The binder covers a largely helical face of a Pseudomonas protein from the nuclear transport factor 2 family. One helix runs through the middle of this patch, bordered by several loops and by the target's C-terminal end. The binder is an antibody Fv, with its heavy and light chains each numbered sequentially. Residues called heavy or light belong to the binder, and all others belong to the target.

Target sequence: ESSKHLVSDFLKAFSSGNLEAISAFFHEDFSWWVAGSLEGLSGTYDRRQMCELLSGITAVYKQGALPVTPISMIAESDRVAVEVQCYAELVNGRIYKNQLHMAIELSDGKIKRIREYMDTVHAYDTFLAP

Starting binder: VH: EVQLVESGGGLVQPKGSLKLSCAASGFTFSDYQMNWVRQAPGKGLEWVARIRLKNNNYVTYYADSVKDRFTISRDDSQSMLYLQMNNLKTEDTAMYYCVRAIFDYWGQGTSVTVSS VL: DIQMTQSPASLSASVGETVTITCRASGNILINLAWFQQKQGKSPQLLVYNLRRRADGVPSRFSGSGSGTQYSLKINSLQPEDFGSYYCQHQGISSVTFGGGTKLEIK

The predicted pose of the binder on its target:
């Protein structure tokens, strides 16, 4: 229950686009893995690298943020699995609307690890396709 | 049609002040973070400042070269971006551009000359 | 802070040729790379953002590529309107950095 509340608060911070608020949730040993083979997006990022990625990516959204809505959340001890949907209009008029699965590990009241899965075809078409 | 029109440039003495304005039209201004970029005569591009959106608490960022001397601000109701420049130096001489979001739209620029 | 080193500083090429401009970052900048064109006397224009995505209206002869710290802008089949200056750019957490520029002259 406290694990679910922490993740819910993180998702609210993420949805705000406030990078300082978002990064405040990250453990000192934080890592975030993004699934797929998306050039410049997929891979494993530490705390600094993810903040760099988010700073650039939030600039492409109107409102400076990607709002996310938890659909379903299961928690066991310090592990949380959450299904999330997101929707944002980009500055170029395109719509990014995706469903994500995030496997989250918590430690010391912080988020230590995120594994993120999504529709990579839609992500490619939205952010990378020339 | 997206338009960004800068104004307020001119000749100013060192240690003086100047306020630049940028009038935005053709898009919902409040949906976009905004930047100022400058270009000294014959030189490359230098980012100056950024201001984010209301839902990002209007957070601002500055290049080290202008920090504590320049203040970026915006008025979403009038679709205006501003750059207050204080304690001006000769190295601030440049064309100043108002720039949208991912740098997809640039104004035509307003010229600032800092000279005795 | 990420430093962007752009090369060459100047380049001459004929109409119809293919040219490549490179940009080296002092650290991994991920997808946060853009390219701009500036014609003399004009404001810069966005060509490519998010590493390889062309801005609206940009001809397909322009393409971006790269990973890690090495990035390139390729211009296939140069046209007379392509001469001018080109800049790479990185957007970081609290700062934005442009490369030093490449002046492209058409023979």
């Amino acid at each position: 229950e406290s694990s679910k509340h922490l993740v819910s608060d993180f998702l609210k911070a993420f949805s705000s686009g406030n990078l300082e608020a978002i990064s405040a949730f990250f453990h000192e040993d934080f890592s975030w893995w993004v699934a797929g083979s998306l050039e410049g997006l997929s891979g494993t990022y530490d705390r600094r690298q993810m903040c760099e990625l988010l700073s650039g990516i939030t600039a492409v959204y109107k409102q400076g943020a990607l709002p996310v809505t938890p659909i379903s959340m299961i928690a066991e001890s310090d592990r949380v699995a959450v299904e999330v949907q997101c929707y944002a209009e980009l500055v170029n008029g395109r719509i990014y609307k995706n469903q994500l699965h995030m496997a989250i590990e918590l430690s010391d009241g912080k988020i230590k690890r995120i594994r993120e899965y999504m529709d990579t075809v839609h992500a490619y078409d939205t952010f990378l396709a020339p | 049609e997206v338009q960004l029109v800068e104004s307020g440039g001119g000749l100013v003495q060192p240690k003086g002040s100047l306020k630049l304005s940028c009038a935005a039209s053709g898009f919902t201004f409040s949906d976009y973070q905004m930047n100022w970029v400058r270009q000294a005569p014959g030189k490359g591009l230098e980012w100056v400042a950024r201001i984010r959106l209301k839902n990002n608490n209007y957070v601002t960022y500055y290049a080290d070269s202008v920090k504590d001397r320049f203040t970026i601000s915006r008025d979403d109701s009038q679709s205006m971006l501003y750059l207050q420049m204080n304690n001006l130096k000769t190295e601030d001489t440049a064309m100043y551009y108002c720039v949208r979001a991912i740098f997809d739209y640039w104004g035509q620029g307003t010229s600032v000359t800092v000279s005795s | 802070d990420i430093q962007m080193t752009q090369s060459p500083a100047s380049l001459s090429a004929s109409v119809g040729e293919t040219v490549t401009i490179t940009c080296r970052a002092s650290g991994n900048i991920l997808i946060n790379l853009a390219w701009f064109q500036q014609k003399q006397g004009k404001s810069p224009q966005l060509l490519v953002y998010n590493l390889r995505r062309r801005a609206d209206g940009v001809p397909s002869r322009f393409s971006g590529s790269g990973s890690g710290t090495q990035y390139s802008l390729k211009i296939n089949s140069l046209q007379p309107e392509d001469f001018g200056s080109y800049y790479c750019q990185h957007q970081g957490i609290s700062s934005v950095t442009f490369g030093g520029g490449t002046k492209l002259e058409i023979k």

All structures and binding changes here are computational predictions, and none has been checked by experiment. Each design is compared with the baseline, the best binder so far, which is initially the starting sequence.

## Design 1: light 53

The first replacement is R to Y at position 53 in light CDR2. The arginine lies against F127 and L128 and hydrogen-bonds to the backbone of D125 and A129, close to the like charge of R94.

The predicted effect on binding is strongly detrimental. The complex cannot be modelled reliably, but a plausible reading is that arginine's backbone bonds outweigh any repulsion from R94.

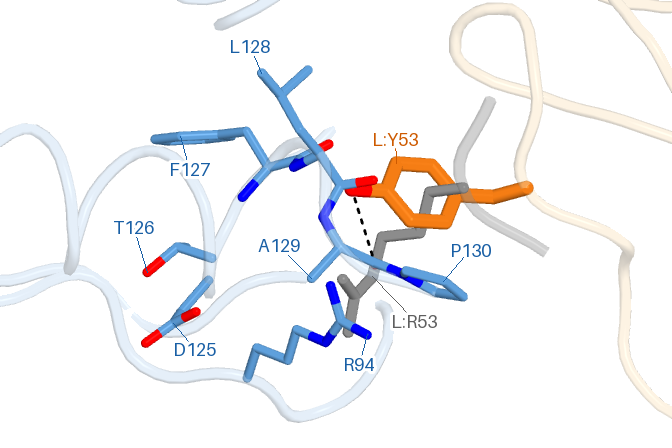
Light R to Y at position 53 near R94 and D125 to P130, with the old side chain gray, the new one orange and target residues blue. Here and below, any dashes link polar atoms that lie close in one sampled model; some don't hold up in repeat predictions, and the text doesn't count them.

## Design 2: light 30

In light CDR1, the replacement is L to V at position 30, where leucine rests against Y45 and L53.

All told, the variant is predicted to bind no differently, so the baseline stays. Valine reaches both partners, which suggests that a shorter hydrophobic side chain suffices, although a few other light-chain contacts lapse.

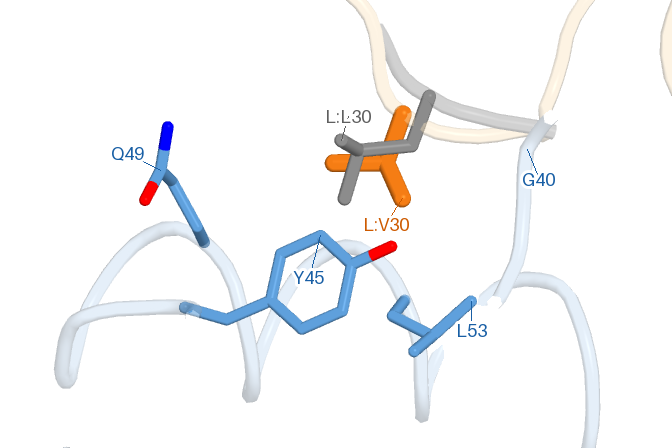
Light L to V at position 30, with G40, Y45, Q49 and L53.

## Design 3: heavy 53

Heavy CDR2 receives L to I at position 53. The leucine leans on Q63.

Following this replacement, the binder is expected to hold the target far less tightly. Isoleucine still touches Q63, while distant contacts fade, including the bond from light N50 to the F127 backbone. Branching nearer the backbone may shift how the antibody sits, but the contacts do not explain so large a loss.

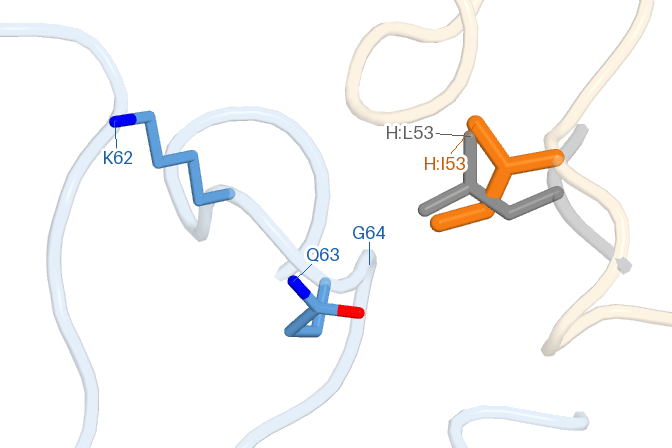
Heavy L to I at position 53, with K62, Q63 and G64.

## Design 4: light 49

Next comes Y to N at position 49 in the light framework, where tyrosine hydrogen-bonds to N92.

With asparagine, the model suggests the binder may well bind much less avidly. The new side chain only grazes V60, and heavy N55 and light I31 also lose contacts. Asparagine can form hydrogen bonds, but it is probably too short to reach N92.

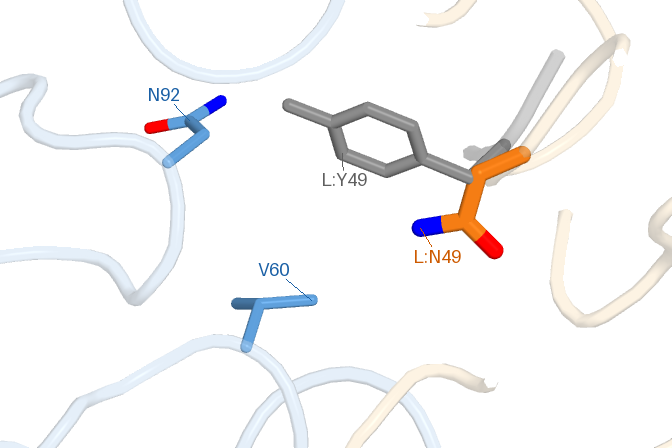
Light Y to N at position 49, with V60 and N92.

## Design 5: heavy 52 and 56

Heavy CDR2 takes two replacements, R to N at position 52 and N to I at position 56. The arginine hydrogen-bonds to T58 and the backbone of G17 and G64, and the asparagine to the S16 backbone.

Their computed effect is very unfavorable, and no dependable binding arrangement emerges. Shortening one side chain and making the other nonpolar could dismantle this network, though the blame cannot be divided between them.

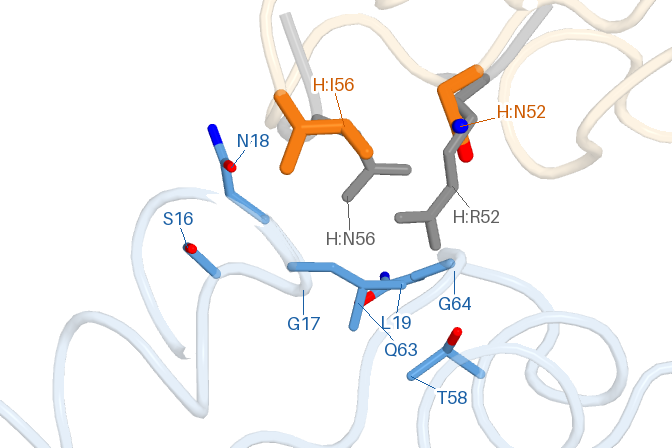
Heavy R to N at position 52 and N to I at position 56, with S16 to L19, T58, Q63 and G64.

## Design 6: light 52

Light CDR2 receives R to W at position 52. This arginine forms a salt bridge with E39 and lies along L128.

Overall, the tryptophan variant is predicted to bind far more weakly, and its placement on the target is uncertain. A rigid, neutral ring cannot pair with the charge of E39, which likely accounts for part of the loss.

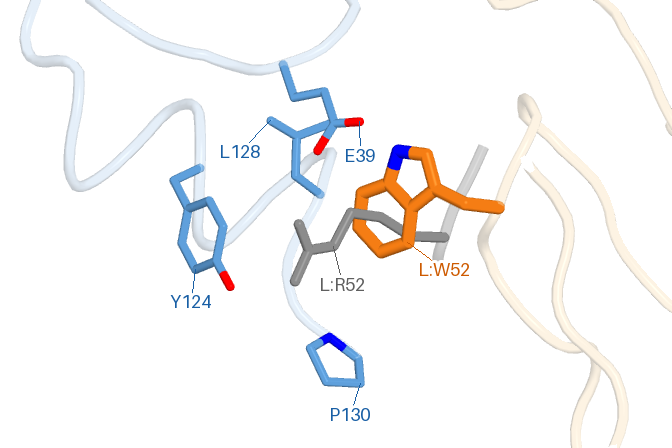
Light R to W at position 52, with E39, Y124, L128 and P130.

## Design 7: light 51

One residue earlier in the light chain, the replacement is L to F at position 51. The leucine touches E39.

After this change, the binder is expected to bind more tightly, and the design becomes the baseline. Phenylalanine keeps the E39 contact, while light R52 gains hydrogen bonds to Y124 and the L128 backbone. The ring may help position that arginine, apparently offsetting contacts lost by light I31 and heavy Q33.

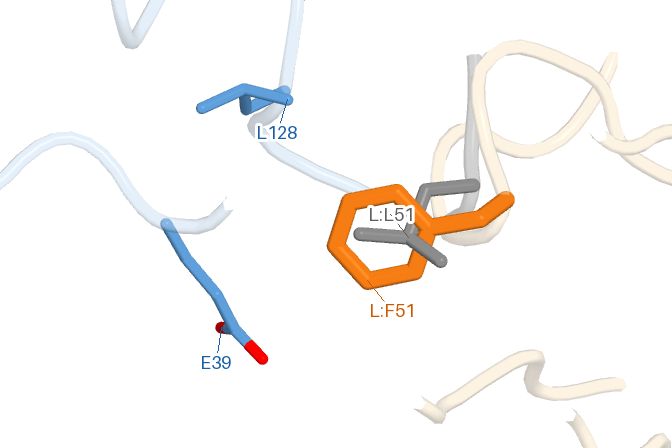
Light L to F at position 51, with E39 and L128.

## Design 8: light 32

In light CDR1, the replacement is N to G at position 32. The asparagine hydrogen-bonds to the backbone of E52 in the central helix.

With glycine, binding may well be far less avid, according to the prediction. Glycine makes no lasting contact, and neighboring light I31 slips off G40 and I57. Removing the side chain probably costs an anchor and loosens the loop.

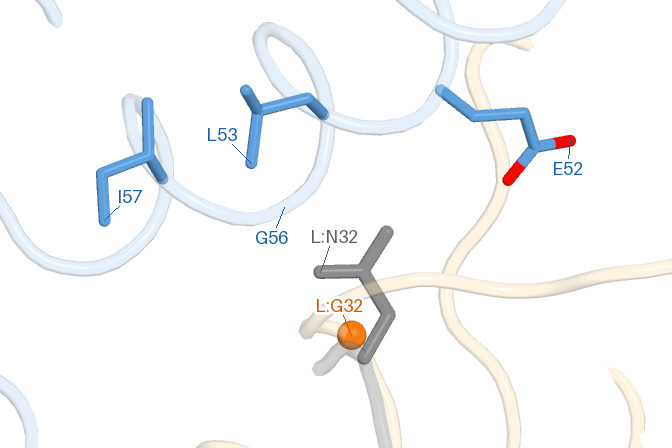
Light N to G at position 32, with E52, L53, G56 and I57.

## Design 9: light 90

Light CDR3 receives H to D at position 90. In the current baseline, the histidine only brushes E52.

The modelled effect on binding is detrimental. Aspartate finds no stable partner on the target, and its negative charge is presumably unwelcome near the glutamate.

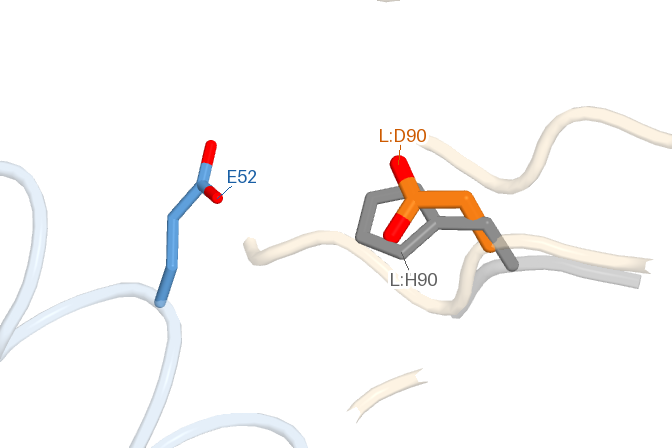
Light H to D at position 90, with E52.

## Design 10: light 51

The light-chain replacement here is F to Y at position 51, adding a hydroxyl to the ring that sits against E39.

On balance, the variant is predicted to bind about equally well, and phenylalanine stays. Tyrosine touches E39 and L128 and hydrogen-bonds to the E39 backbone. An extra bond need not pay, perhaps because both partners must first give up water.

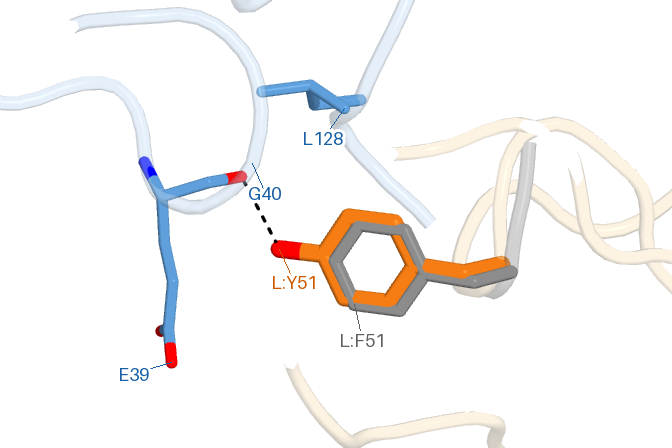
Light F to Y at position 51, with E39, G40 and L128.

## Design 11: heavy 102

Heavy CDR3 receives I to W at position 102. The isoleucine nestles among A59, V60 and V91.

Following this replacement, the binder is expected to bind much less tightly, and the model cannot settle on a complex. Tryptophan is probably too bulky for this small hydrophobic patch.

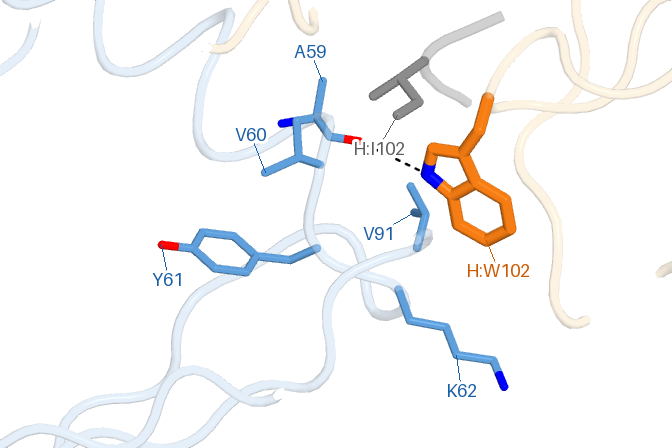
Heavy I to W at position 102, with A59 to K62 and V91.

## Design 12: light 31

In light CDR1, the replacement is I to L at position 31. The isoleucine fits against G40, L41, L53 and I57.

With leucine, the prediction is that binding may well be far less avid. No trustworthy structure is available to show why. Since the two residues match in size and hydrophobicity, the site seems to select for shape.

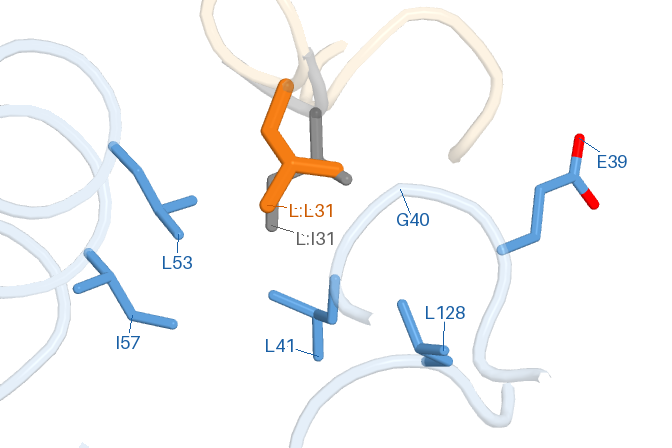
Light I to L at position 31, with E39 to L41, L53, I57 and L128.

## Design 13: light 30

Next door in the light chain comes L to R at position 30, where leucine still contacts Y45 and L53.

The predicted effect is favorable, and this design becomes the baseline. Arginine lies against G40 and Y45 and hydrogen-bonds to Q49 and the T44 backbone. Light I31 regains its G40 backbone bond and L128 contact, though it leaves I57. Arginine's long stem seems to preserve packing while its tip reaches polar groups that leucine and valine cannot bond with.

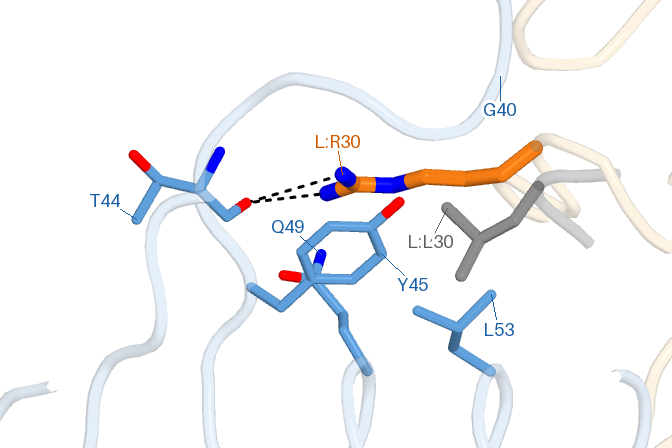
Light L to R at position 30, with G40, T44, Y45, Q49 and L53.

## Design 14: heavy 56 and light 53

This design combines heavy N to K at position 56 with light R to L at position 53. The asparagine bonds to the S16 backbone. The arginine, still near R94, touches F127 and A129 and bonds to the backbone of D125, T126 and A129.

All told, the variant is computed to bind far more weakly, with no reliable docked structure. Leucine's inability to make those bonds would fit the earlier tyrosine result, but the lysine could also contribute.

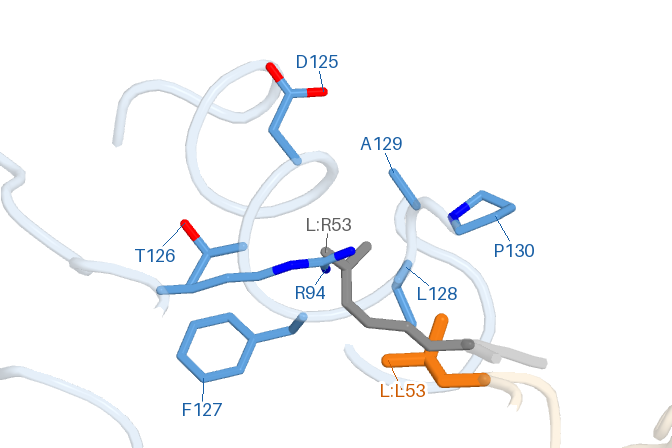
Light R to L at position 53, with R94 and D125 to P130.

## Design 15: heavy 56 and light 91

Here heavy N to S at position 56 accompanies Q to W at position 91 in light CDR3. The asparagine bonds to the S16 backbone, while the glutamine makes only glancing contact with E52.

Following both replacements, the binder is expected to bind more tightly, and both enter the baseline. Serine touches N18. Tryptophan spreads across S55, G56 and A59 and hydrogen-bonds to the side chain and backbone of S55. These small helix residues plausibly leave room for a broad ring, although neither replacement is tested alone, so the credit belongs to the pair.

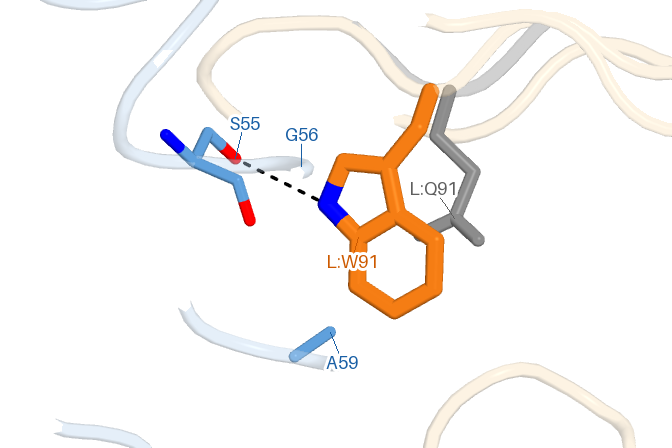
Light Q to W at position 91, with S55, G56 and A59.

## Design 16: light 51

Light CDR2 receives F to N at position 51. The ring now contacts both E39 and L128.

With asparagine, the modelled binder may well bind less avidly. The smaller side chain has no persistent contact, and light R52 loses its bonds to Y124 and the L128 backbone. Those bonds first appeared with phenylalanine, strengthening the inference that a ring here supports its neighbor.

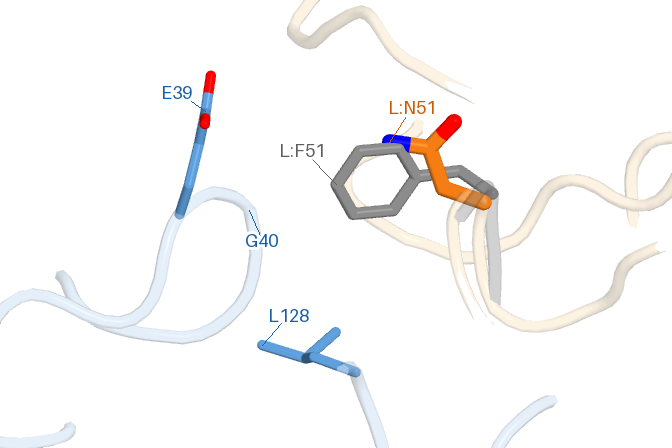
Light F to N at position 51, with E39, G40 and L128.

## Design 17: light 53

The light-chain replacement is R to D at position 53. The arginine rests on T126 and F127 near R94 and bonds to the backbone of D125, T126 and A129.

The predicted effect is severely detrimental, and the binder's position is left unresolved. Aspartate might seem a natural partner for R94, but it is short and cannot donate hydrogen bonds to backbone carbonyls, which appears to matter more.

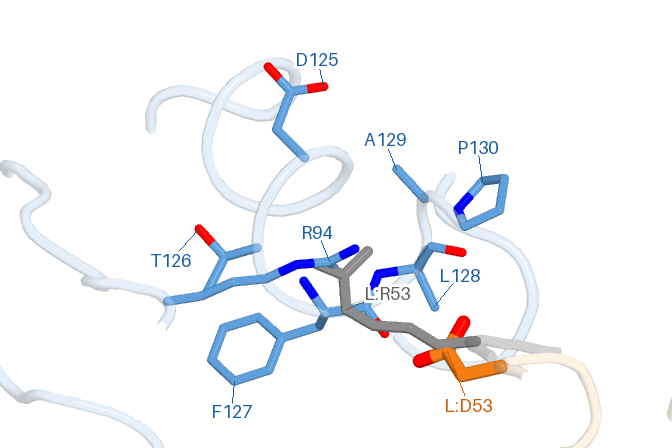
Light R to D at position 53, with R94 and D125 to P130.

## What the target wants

The best binder is design 15, which carries light R30, F51 and W91 together with heavy S56. Its interface is modelled with confidence, and it is predicted to bind far better than the starting antibody.

Final binder: VH: EVQLVESGGGLVQPKGSLKLSCAASGFTFSDYQMNWVRQAPGKGLEWVARIRLKNSNYVTYYADSVKDRFTISRDDSQSMLYLQMNNLKTEDTAMYYCVRAIFDYWGQGTSVTVSS VL: DIQMTQSPASLSASVGETVTITCRASGNIRINLAWFQQKQGKSPQLLVYNFRRRADGVPSRFSGSGSGTQYSLKINSLQPEDFGSYYCQHWGISSVTFGGGTKLEIK

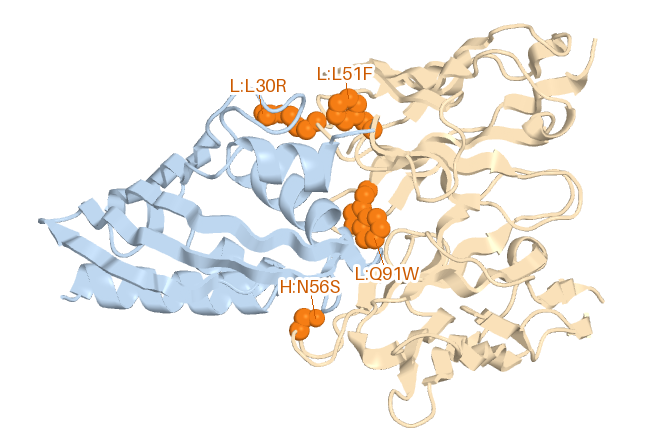
The final complex, with the target pale blue, the binder pale orange and side chains that differ from the start as orange spheres.

Around E39 and the C-terminal end, the predictions favor arginines at light 52 and 53, supplying a salt bridge and backbone hydrogen bonds, beside an aromatic ring, F or Y, at light 51. Near T44 and Y45, they favor a long hydrogen-bond donor, arginine, at light 30.

Along the central helix, they favor isoleucine at light 31 and heavy 102, asparagine at light 32 and, as a pair with heavy S56, tryptophan at light 91. Light Y49 should keep its reach to N92, and heavy L53 its fit against Q63. Heavy R52 also looks worth keeping, though it is never changed alone.

The predictions argue against aspartate at light 53 or 90, tryptophan at heavy 102 or light 52, and shortening light 32, 49 or 51. Even exchanging leucine and isoleucine is predicted to be costly at light 31 and heavy 53, so chemical similarity is no guarantee of fit on this surface.